A tyrosine on a helix is the landmark of this site on riboflavin synthase from Halobacteria. Nonpolar residues surround it on the helix, and nearby loops offer phenylalanine rings and backbone groups for hydrogen bonding. The binder was a 116-residue nanobody. Every structure and outcome here came from computer prediction, and none from experiment.

Target sequence: MFTGIVEATGEVVSIEDADEGRRIEVAAPFSADLEGGQSVAISGACLTVEAFDAERFELFLSEETLERTYLDSIAVGDAVNLERALPADGRFDGHFVQGHVDGVGEVTHVEQVGDDWYFGFSLPDSLARYVVEKGSIAVDGISLTVADLRADEFTVAVIPATYDRTTLSEKSIGDPVHLEVDVVAKYVERLTEGYR

Starting nanobody: QVQLQESGGGLVQAGGSLRLSCVASGRSIFFLIMVWFRQAPGKERKFVAAILNESIQYAESVKGRFTISRDNAKNTVHLQMNSLKPEDTAVYYCHSVDLEEGKEYWGKGTQVTVSS

Structure prediction before any mutation:
Amino acid sequence: MFTGIVEATGEVVSIEDADEGRRIEVAAPFSADLEGGQSVAISGACLTVEAFDAERFELFLSEETLERTYLDSIAVGDAVNLERALPADGRFDGHFVQGHVDGVGEVTHVEQVGDDWYFGFSLPDSLARYVVEKGSIAVDGISLTVADLRADEFTVAVIPATYDRTTLSEKSIGDPVHLEVDVVAKYVERLTEGYR
Amino acid sequence: QVQLQESGGGLVQAGGSLRLSCVASGRSIFFLIMVWFRQAPGKERKFVAAILNESIQYAESVKGRFTISRDNAKNTVHLQMNSLKPEDTAVYYCHSVDLEEGKEYWGKGTQVTVSS
Repeated sequence: MFTGIVEATGEVVSIEDADEGRRIEVAAPFSADLEGGQSVAISGACLTVEAFDAERFELFLSEETLERTYLDSIAVGDAVNLERALPADGRFDGHFVQGHVDGVGEVTHVEQVGDDWYFGFSLPDSLARYVVEKGSIAVDGISLTVADLRADEFTVAVIPATYDRTTLSEKSIGDPVHLEVDVVAKYVERLTEGYR
Repeated sequence: QVQLQESGGGLVQAGGSLRLSCVASGRSIFFLIMVWFRQAPGKERKFVAAILNESIQYAESVKGRFTISRDNAKNTVHLQMNSLKPEDTAVYYCHSVDLEEGKEYWGKGTQVTVSS
């Protein structure tokens, strides 16, 4: 499980198709400190470290992962957001992030206002009911607060530290992003449906 | 296996307050969506509030009057109920959903009775 506080960006350095999936290698600054079987969020998608050395680590992307995410479209040289899974007794900042991508949105606008950045993202119809103004959402594994909300779009304000530390600094209008809505909002919606 | 134990129910006059507690065992509440439901006599069970760490949701009928909170050290979730009304009279159930296993658990409930 994750917090949406991105630790570093990594670079995709190898992609190899496999039966029923794909293997990728990612260069990361903390690669030497990994453990086999450890979970790492790759732009908000929770994946298991299969192998690693001091410079890079290897992940397997199942067919389900490739279908649910934009990771089927990544290329060597692409940047990704990295977060290692929390230990059970770890400190908790941000919000609860499972690393289970709920959908893919697109960047709709990017604007710098003063030192801060404003990003707009498209909001798939299937996720709209789970997103509220001032609520939490994970975008490419980054815990962000919804500033403005429309039926088909939401915006976030991004401080310079987050912009510089994450792949947001490399996103352009039309680029995909992983969206994960607040799991409590999903659960409550299902309860309301069951008790209508 | 998760076990849930509610406490803090009782009889209170309208306008009064009660604090419910739900102690979880067998699993850290860090990994559980902790939920309060209530069921009035002859009625269906209705959602009251849910918490997962800092993420909180309330039923519209209790917003501003009820506060859900957690105490990780005691593995306990509380429901502070203020400005109680006779229509808040119900058995209050603690419920949890394990995010890793997808399993759901129910407590046995605690009675809250609000007299006019």

Residues are numbered sequentially along each chain, without an antibody numbering scheme. In the starting model, the binder's Ile33, Val35, His95 and Val97 gathered around that tyrosine, target Tyr187. CDR1 also reached target Met1 and Phe92, while CDR2 lay against target Phe96 and Val184. Every substitution was made in the binder and compared with the baseline, the best design up to that point.

## Round 1: positions 53 and 55

The p.Asn53Asp and p.Ser55Glu variant was predicted to associate less readily than the baseline. Asn53 had rested on target Phe92, and Ser55 had hydrogen-bonded to target Asp182. Adding carboxylates near that aspartate may have been unfavorable, but the variant had no reliable placement to inspect.

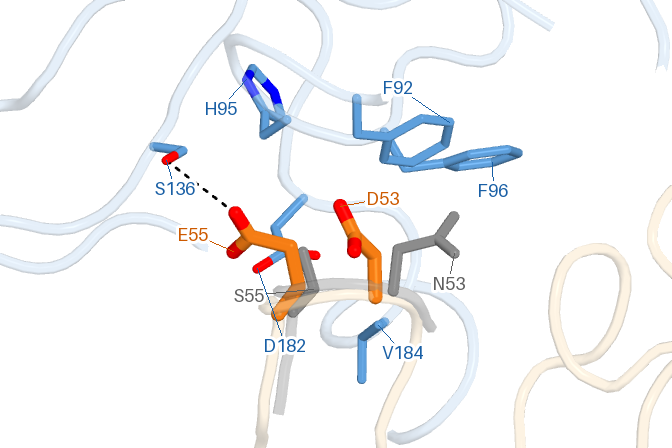
Substitutions p.Asn53Asp and p.Ser55Glu near target Phe92 and Asp182, with old side chains gray, new ones orange and target residues blue. Only one of the repeated predictions is pictured each time, with dashes for its possible hydrogen bonds; only those that persist from model to model count as bonds in the text.

## Round 2: positions 52 and 55

With p.Leu52Val and p.Ser55Thr, the nanobody was a worse predicted binder. Leu52 had lain against target Phe96 and Val184, with Ser55 also touching Val184. Both replacements branch close to the backbone and might have fitted poorly, although the modelled complex was too uncertain to tell.

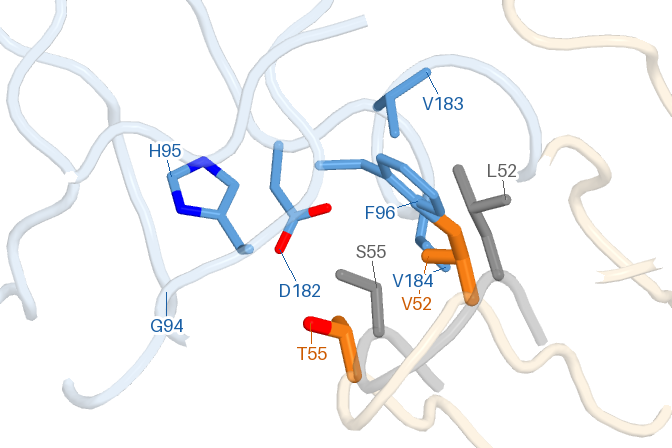
Substitutions p.Leu52Val and p.Ser55Thr near target Phe96, Asp182 and Val184.

## Round 3: position 97

The p.Val97Phe variant engaged the target more strongly in the prediction and became the baseline. Like valine, phenylalanine contacted target Tyr187, probably covering more of its ring. Binder His95 also settled against that tyrosine, while binder Phe31 left target Ala88.

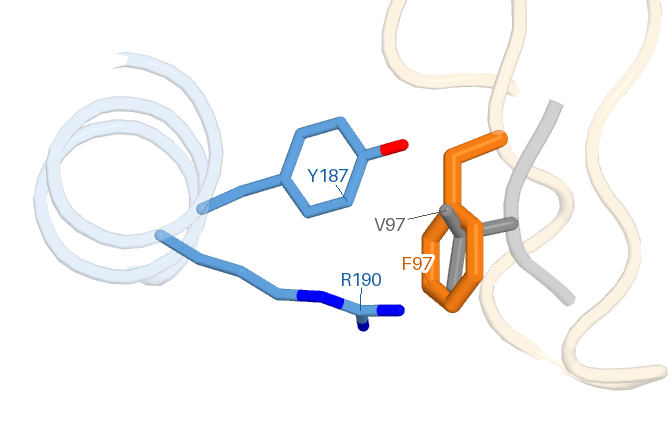
Substitution p.Val97Phe beside target Tyr187 and Arg190.

## Round 4: positions 30, 33, 53 and 55

For p.Phe30Tyr, p.Ile33Tyr, p.Asn53Trp and p.Ser55His together, predicted affinity was far lower. The original residues had met target Met1, Phe92, Asp182, Val184 and Tyr187. Every replacement was larger, so crowding was plausible, but no dependable structure emerged and no single substitution could be blamed.

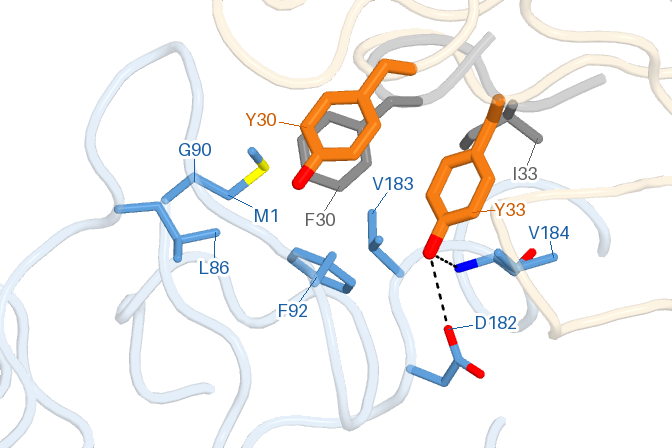
Substitutions p.Phe30Tyr and p.Ile33Tyr near target Met1, Phe92 and Val184.

## Round 5: positions 52 and 104

What p.Leu52Ile and p.Glu104Gln did was reduce predicted binding. One reshaped the side chain lying on target Phe96 and Val184. The other removed the charge behind a salt bridge to target Arg190. Either could have mattered, and the variant's position on the target remained unresolved.

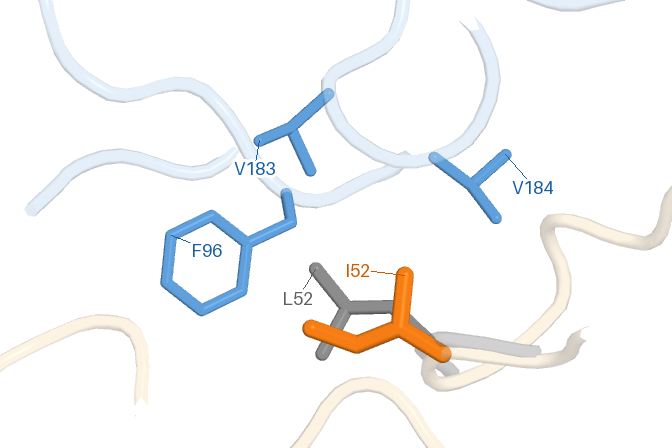
Substitution p.Leu52Ile beside target Phe96, Val183 and Val184.

## Round 6: positions 30 and 97

The p.Phe30Arg and p.Phe97Lys variant was predicted to associate more readily, and both were carried forward. Arg30 gave up phenylalanine's contact with target Met1, stayed against target Phe92 and hydrogen-bonded to the backbone of target Ala88. Lys97 still lay on target Tyr187, which gained a hydrogen bond from binder Glu104 but lost its packing with binder His95. Long basic side chains can supply both a nonpolar stem and a polar tip, which may have suited these positions.

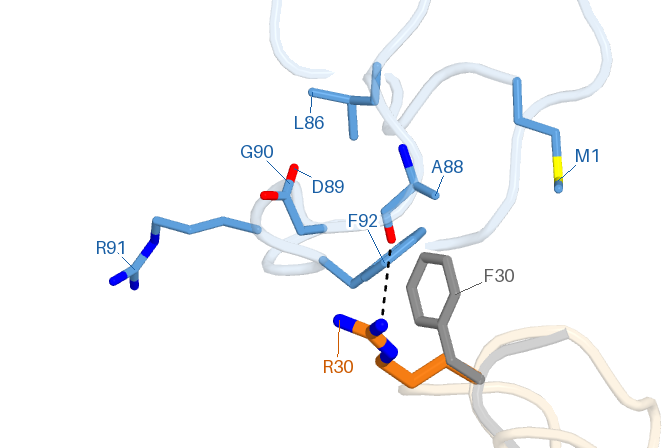
Substitution p.Phe30Arg beside target Met1, Ala88, Gly90 and Phe92.

## Round 7: position 57

The p.Gln57Glu variant was about as good a predicted binder as the baseline and was not kept. Glutamate retained glutamine's contacts with target Val184 and Val188 but lost target Ala185. The two side chains have similar shapes, and the charge apparently mattered little.

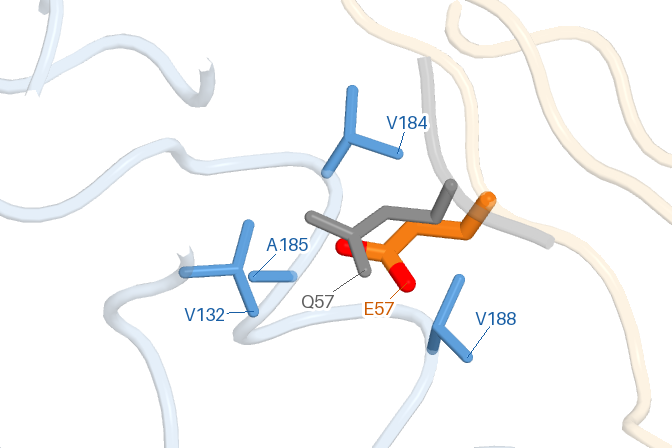
Substitution p.Gln57Glu beside target Val184, Ala185 and Val188.

## Round 8: positions 57 and 99

With p.Gln57Ile and p.Leu99Trp, the binder engaged the target less strongly in the model. Ile57 touched the same helix residues as glutamine. Trp99 kept leucine's contact with target Phe96 and added target Gln98 and Val183. These contacts did not explain the decline.

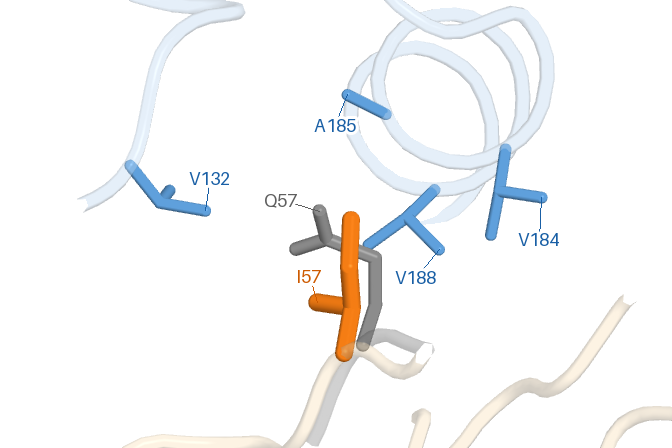
Substitution p.Gln57Ile beside target Val184, Ala185 and Val188.

## Round 9: positions 54 and 57

For p.Glu54Ile with p.Gln57Glu, predicted affinity was similar, and the baseline stood. Glu54 had only grazed target Gly94, whereas isoleucine rested against target His95. Glu57 again lost target Ala185. The added nonpolar contact brought no evident net benefit.

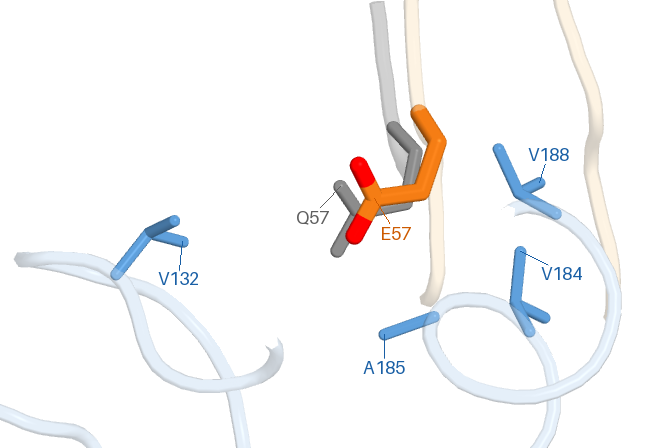
Substitution p.Gln57Glu near target Val132, Val184, Ala185 and Val188.

## Round 10: positions 31 and 55

Together, p.Phe31Val and p.Ser55Glu left predicted binding about where it was, and neither was kept. Valine scarcely reached target Met1 and Ala88, which phenylalanine had covered. Glu55 exchanged serine's hydrogen bond to target Asp182 for one to target Ser136 and reached target His95, but sat near Asp182's like charge. Gains and losses may have cancelled.

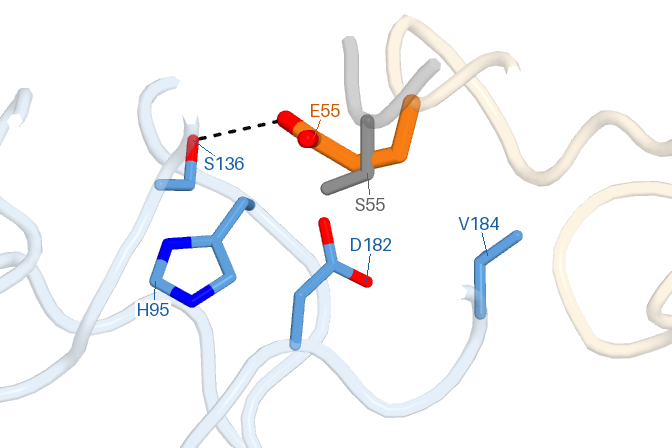
Substitution p.Ser55Glu among target His95, Ser136, Asp182 and Val184.

## Round 11: positions 32, 54, 57 and 99

The variant combining p.Leu32Met, p.Glu54Ile, p.Gln57Glu and p.Leu99Phe was predicted to associate more readily and became the baseline. Leu99 had touched target Phe96, whereas Phe99 spanned target Phe96, Val183 and Tyr187. Ile54 lay on target Gly94 and His95, Glu57 kept glutamine's contacts, and residue 32 had no consistent partner before or after. Binder Asn53 gained hydrogen bonds to the backbone of target Phe92 and Gly94, while binder Glu104 lost its bond to Tyr187.

The substitutions at 54 and 57 had been neutral in round 9. Phe99 was therefore a plausible contributor, though it was not isolated.

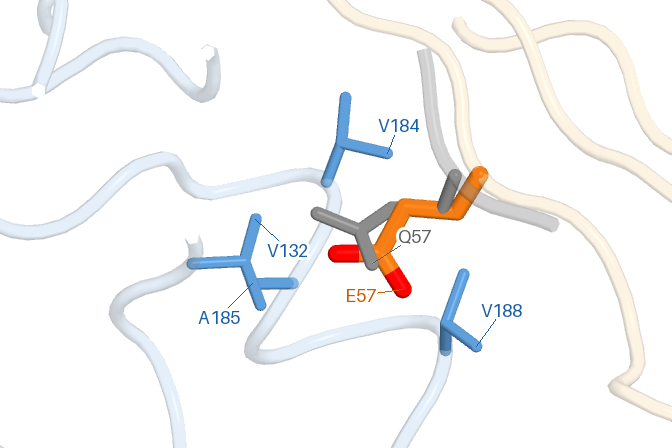
Substitution p.Gln57Glu alongside target Val184, Ala185 and Val188.

## Round 12: positions 52 and 53

The p.Leu52Ile and p.Asn53Gln variant was a worse predicted binder. Ile52 kept target Phe96 but traded target Val184 for Val183. Gln53 still touched target Phe92 but lost asparagine's backbone hydrogen bonds, perhaps because the longer side chain misplaced its amide. A salt bridge regained between binder Glu104 and target Arg190 did not compensate.

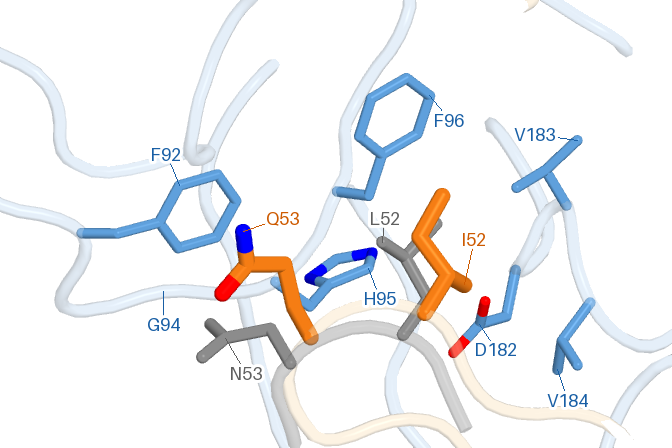
Substitutions p.Leu52Ile and p.Asn53Gln near target Phe92, Gly94, Phe96 and Val184.

## Round 13: positions 30, 54, 99 and 104

With p.Arg30Leu, p.Ile54Thr, p.Phe99Leu and p.Glu104Val, modelled engagement was weaker. Leu30 touched target Phe92 but could not replace arginine's hydrogen bonds to the backbone of target Ala88 and Gly90. Thr54 largely withdrew from target Gly94 and His95, and Leu99 lost target Tyr187. Residue 104 remained peripheral. The cost could not be divided among these changes.

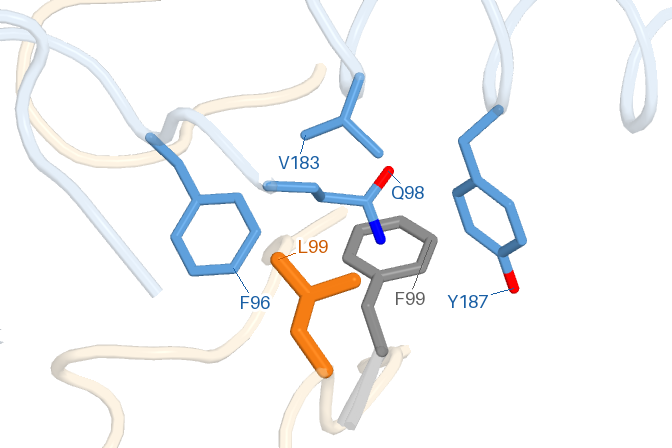
Substitution p.Phe99Leu beside target Phe96, Val183 and Tyr187.

## Round 14: positions 31 and 33

For p.Phe31Leu with p.Ile33Val, predicted affinity was higher, and both were carried forward. Leu31 kept target Leu86 and Phe92 while releasing target Met1 and Ala88. Val33 preserved isoleucine's contacts with target Val184 and Tyr187, and binder Glu57 lost Val184. Smaller side chains may have let CDR1 seat more comfortably, but the contacts alone did not account for the gain.

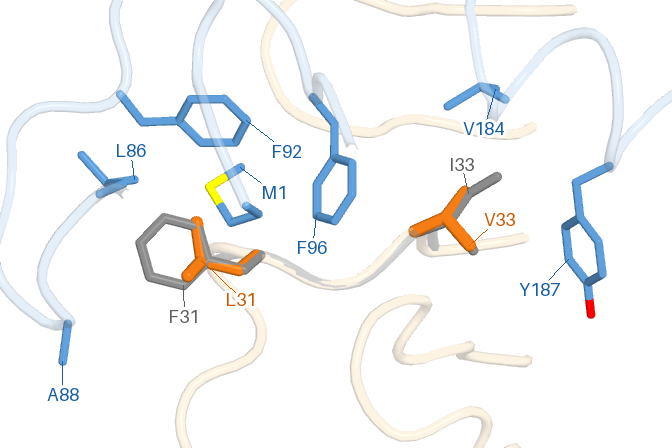
Substitutions p.Phe31Leu and p.Ile33Val near target Leu86, Phe92, Val184 and Tyr187.

## Round 15: positions 57 and 99

Together, p.Glu57Gln and p.Phe99Leu sharply reduced predicted binding. Gln57 kept target Val188 and added target Ala185. Leu99 held target Phe96 and Val183 but lost Tyr187, and neighboring binder Glu100 lost its contact and backbone hydrogen bond with target Met1. Removing the ring may have loosened this stretch of CDR3.

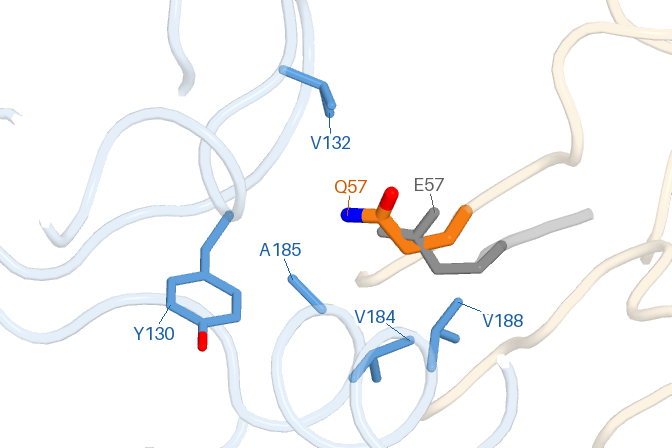
Substitution p.Glu57Gln near target Val184, Ala185 and Val188.

## Round 16: position 57

The p.Glu57Gln variant was predicted to associate about as readily as the baseline, which was retained. Either residue rested on target Val188. Since this substitution was neutral alone, the large loss in round 15 pointed to p.Phe99Leu.

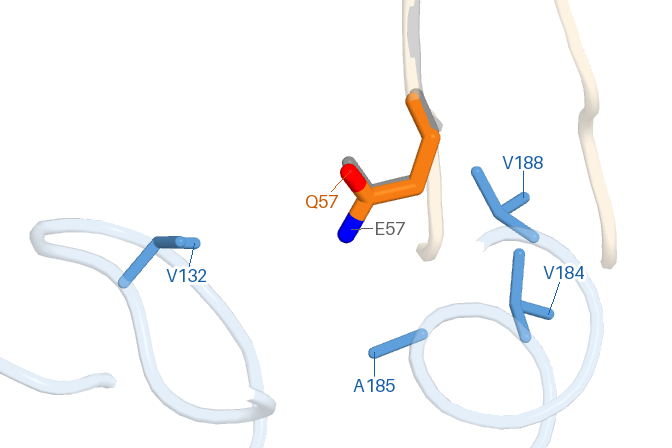
Substitution p.Glu57Gln beside target Val184 and Val188.

The best design overall came from round 14. It had a confidently modelled interface and was predicted to bind far better than the start. It differed from the start at Arg30, Leu31, Met32, Val33, Ile54, Glu57, Lys97 and Phe99.

Final nanobody: QVQLQESGGGLVQAGGSLRLSCVASGRSIRLMVMVWFRQAPGKERKFVAAILNISIEYAESVKGRFTISRDNAKNTVHLQMNSLKPEDTAVYYCHSKDFEEGKEYWGKGTQVTVSS

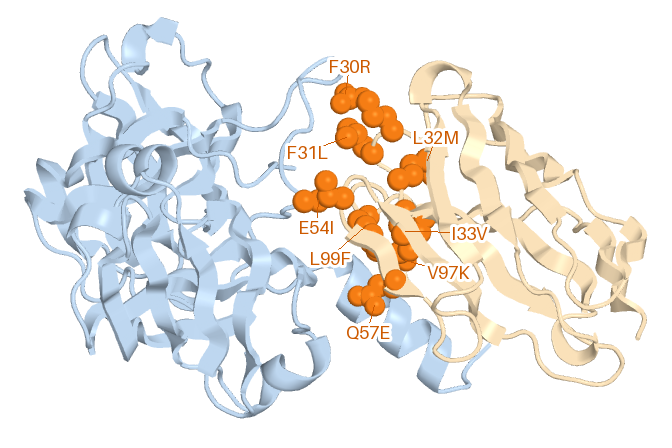
The final complex, with the target pale blue, the binder pale orange and side chains that differ from the start shown as orange spheres.

For this target, the predictions favored a binder that enclosed Tyr187 and its nonpolar neighbors. The best-supported preference was phenylalanine at binder position 99, spanning target Phe96, Val183 and Tyr187. Binder Val33, His95 and Lys97 completed the enclosure, with the lysine tolerated despite nearby target Arg190. Framework residues Val35, Phe37 and Phe47 covered the helix farther along, at target Val188, Leu191 and Thr192.

Along the target's loops, the favored designs offered hydrogen bonds to the backbone from binder Arg30, Asn53 and Glu100. They also placed leucines at 31 and 52 against the target's phenylalanines and kept a small hydroxyl at 55 beside target Asp182. Position 57 accepted glutamine or glutamate.

The predictions argued against leucine in place of Phe99. They also disfavored valine or isoleucine at 52, replacement of Asn53, and enlarging CDR1 and CDR2 side chains all at once, although those warnings rested on combined substitutions.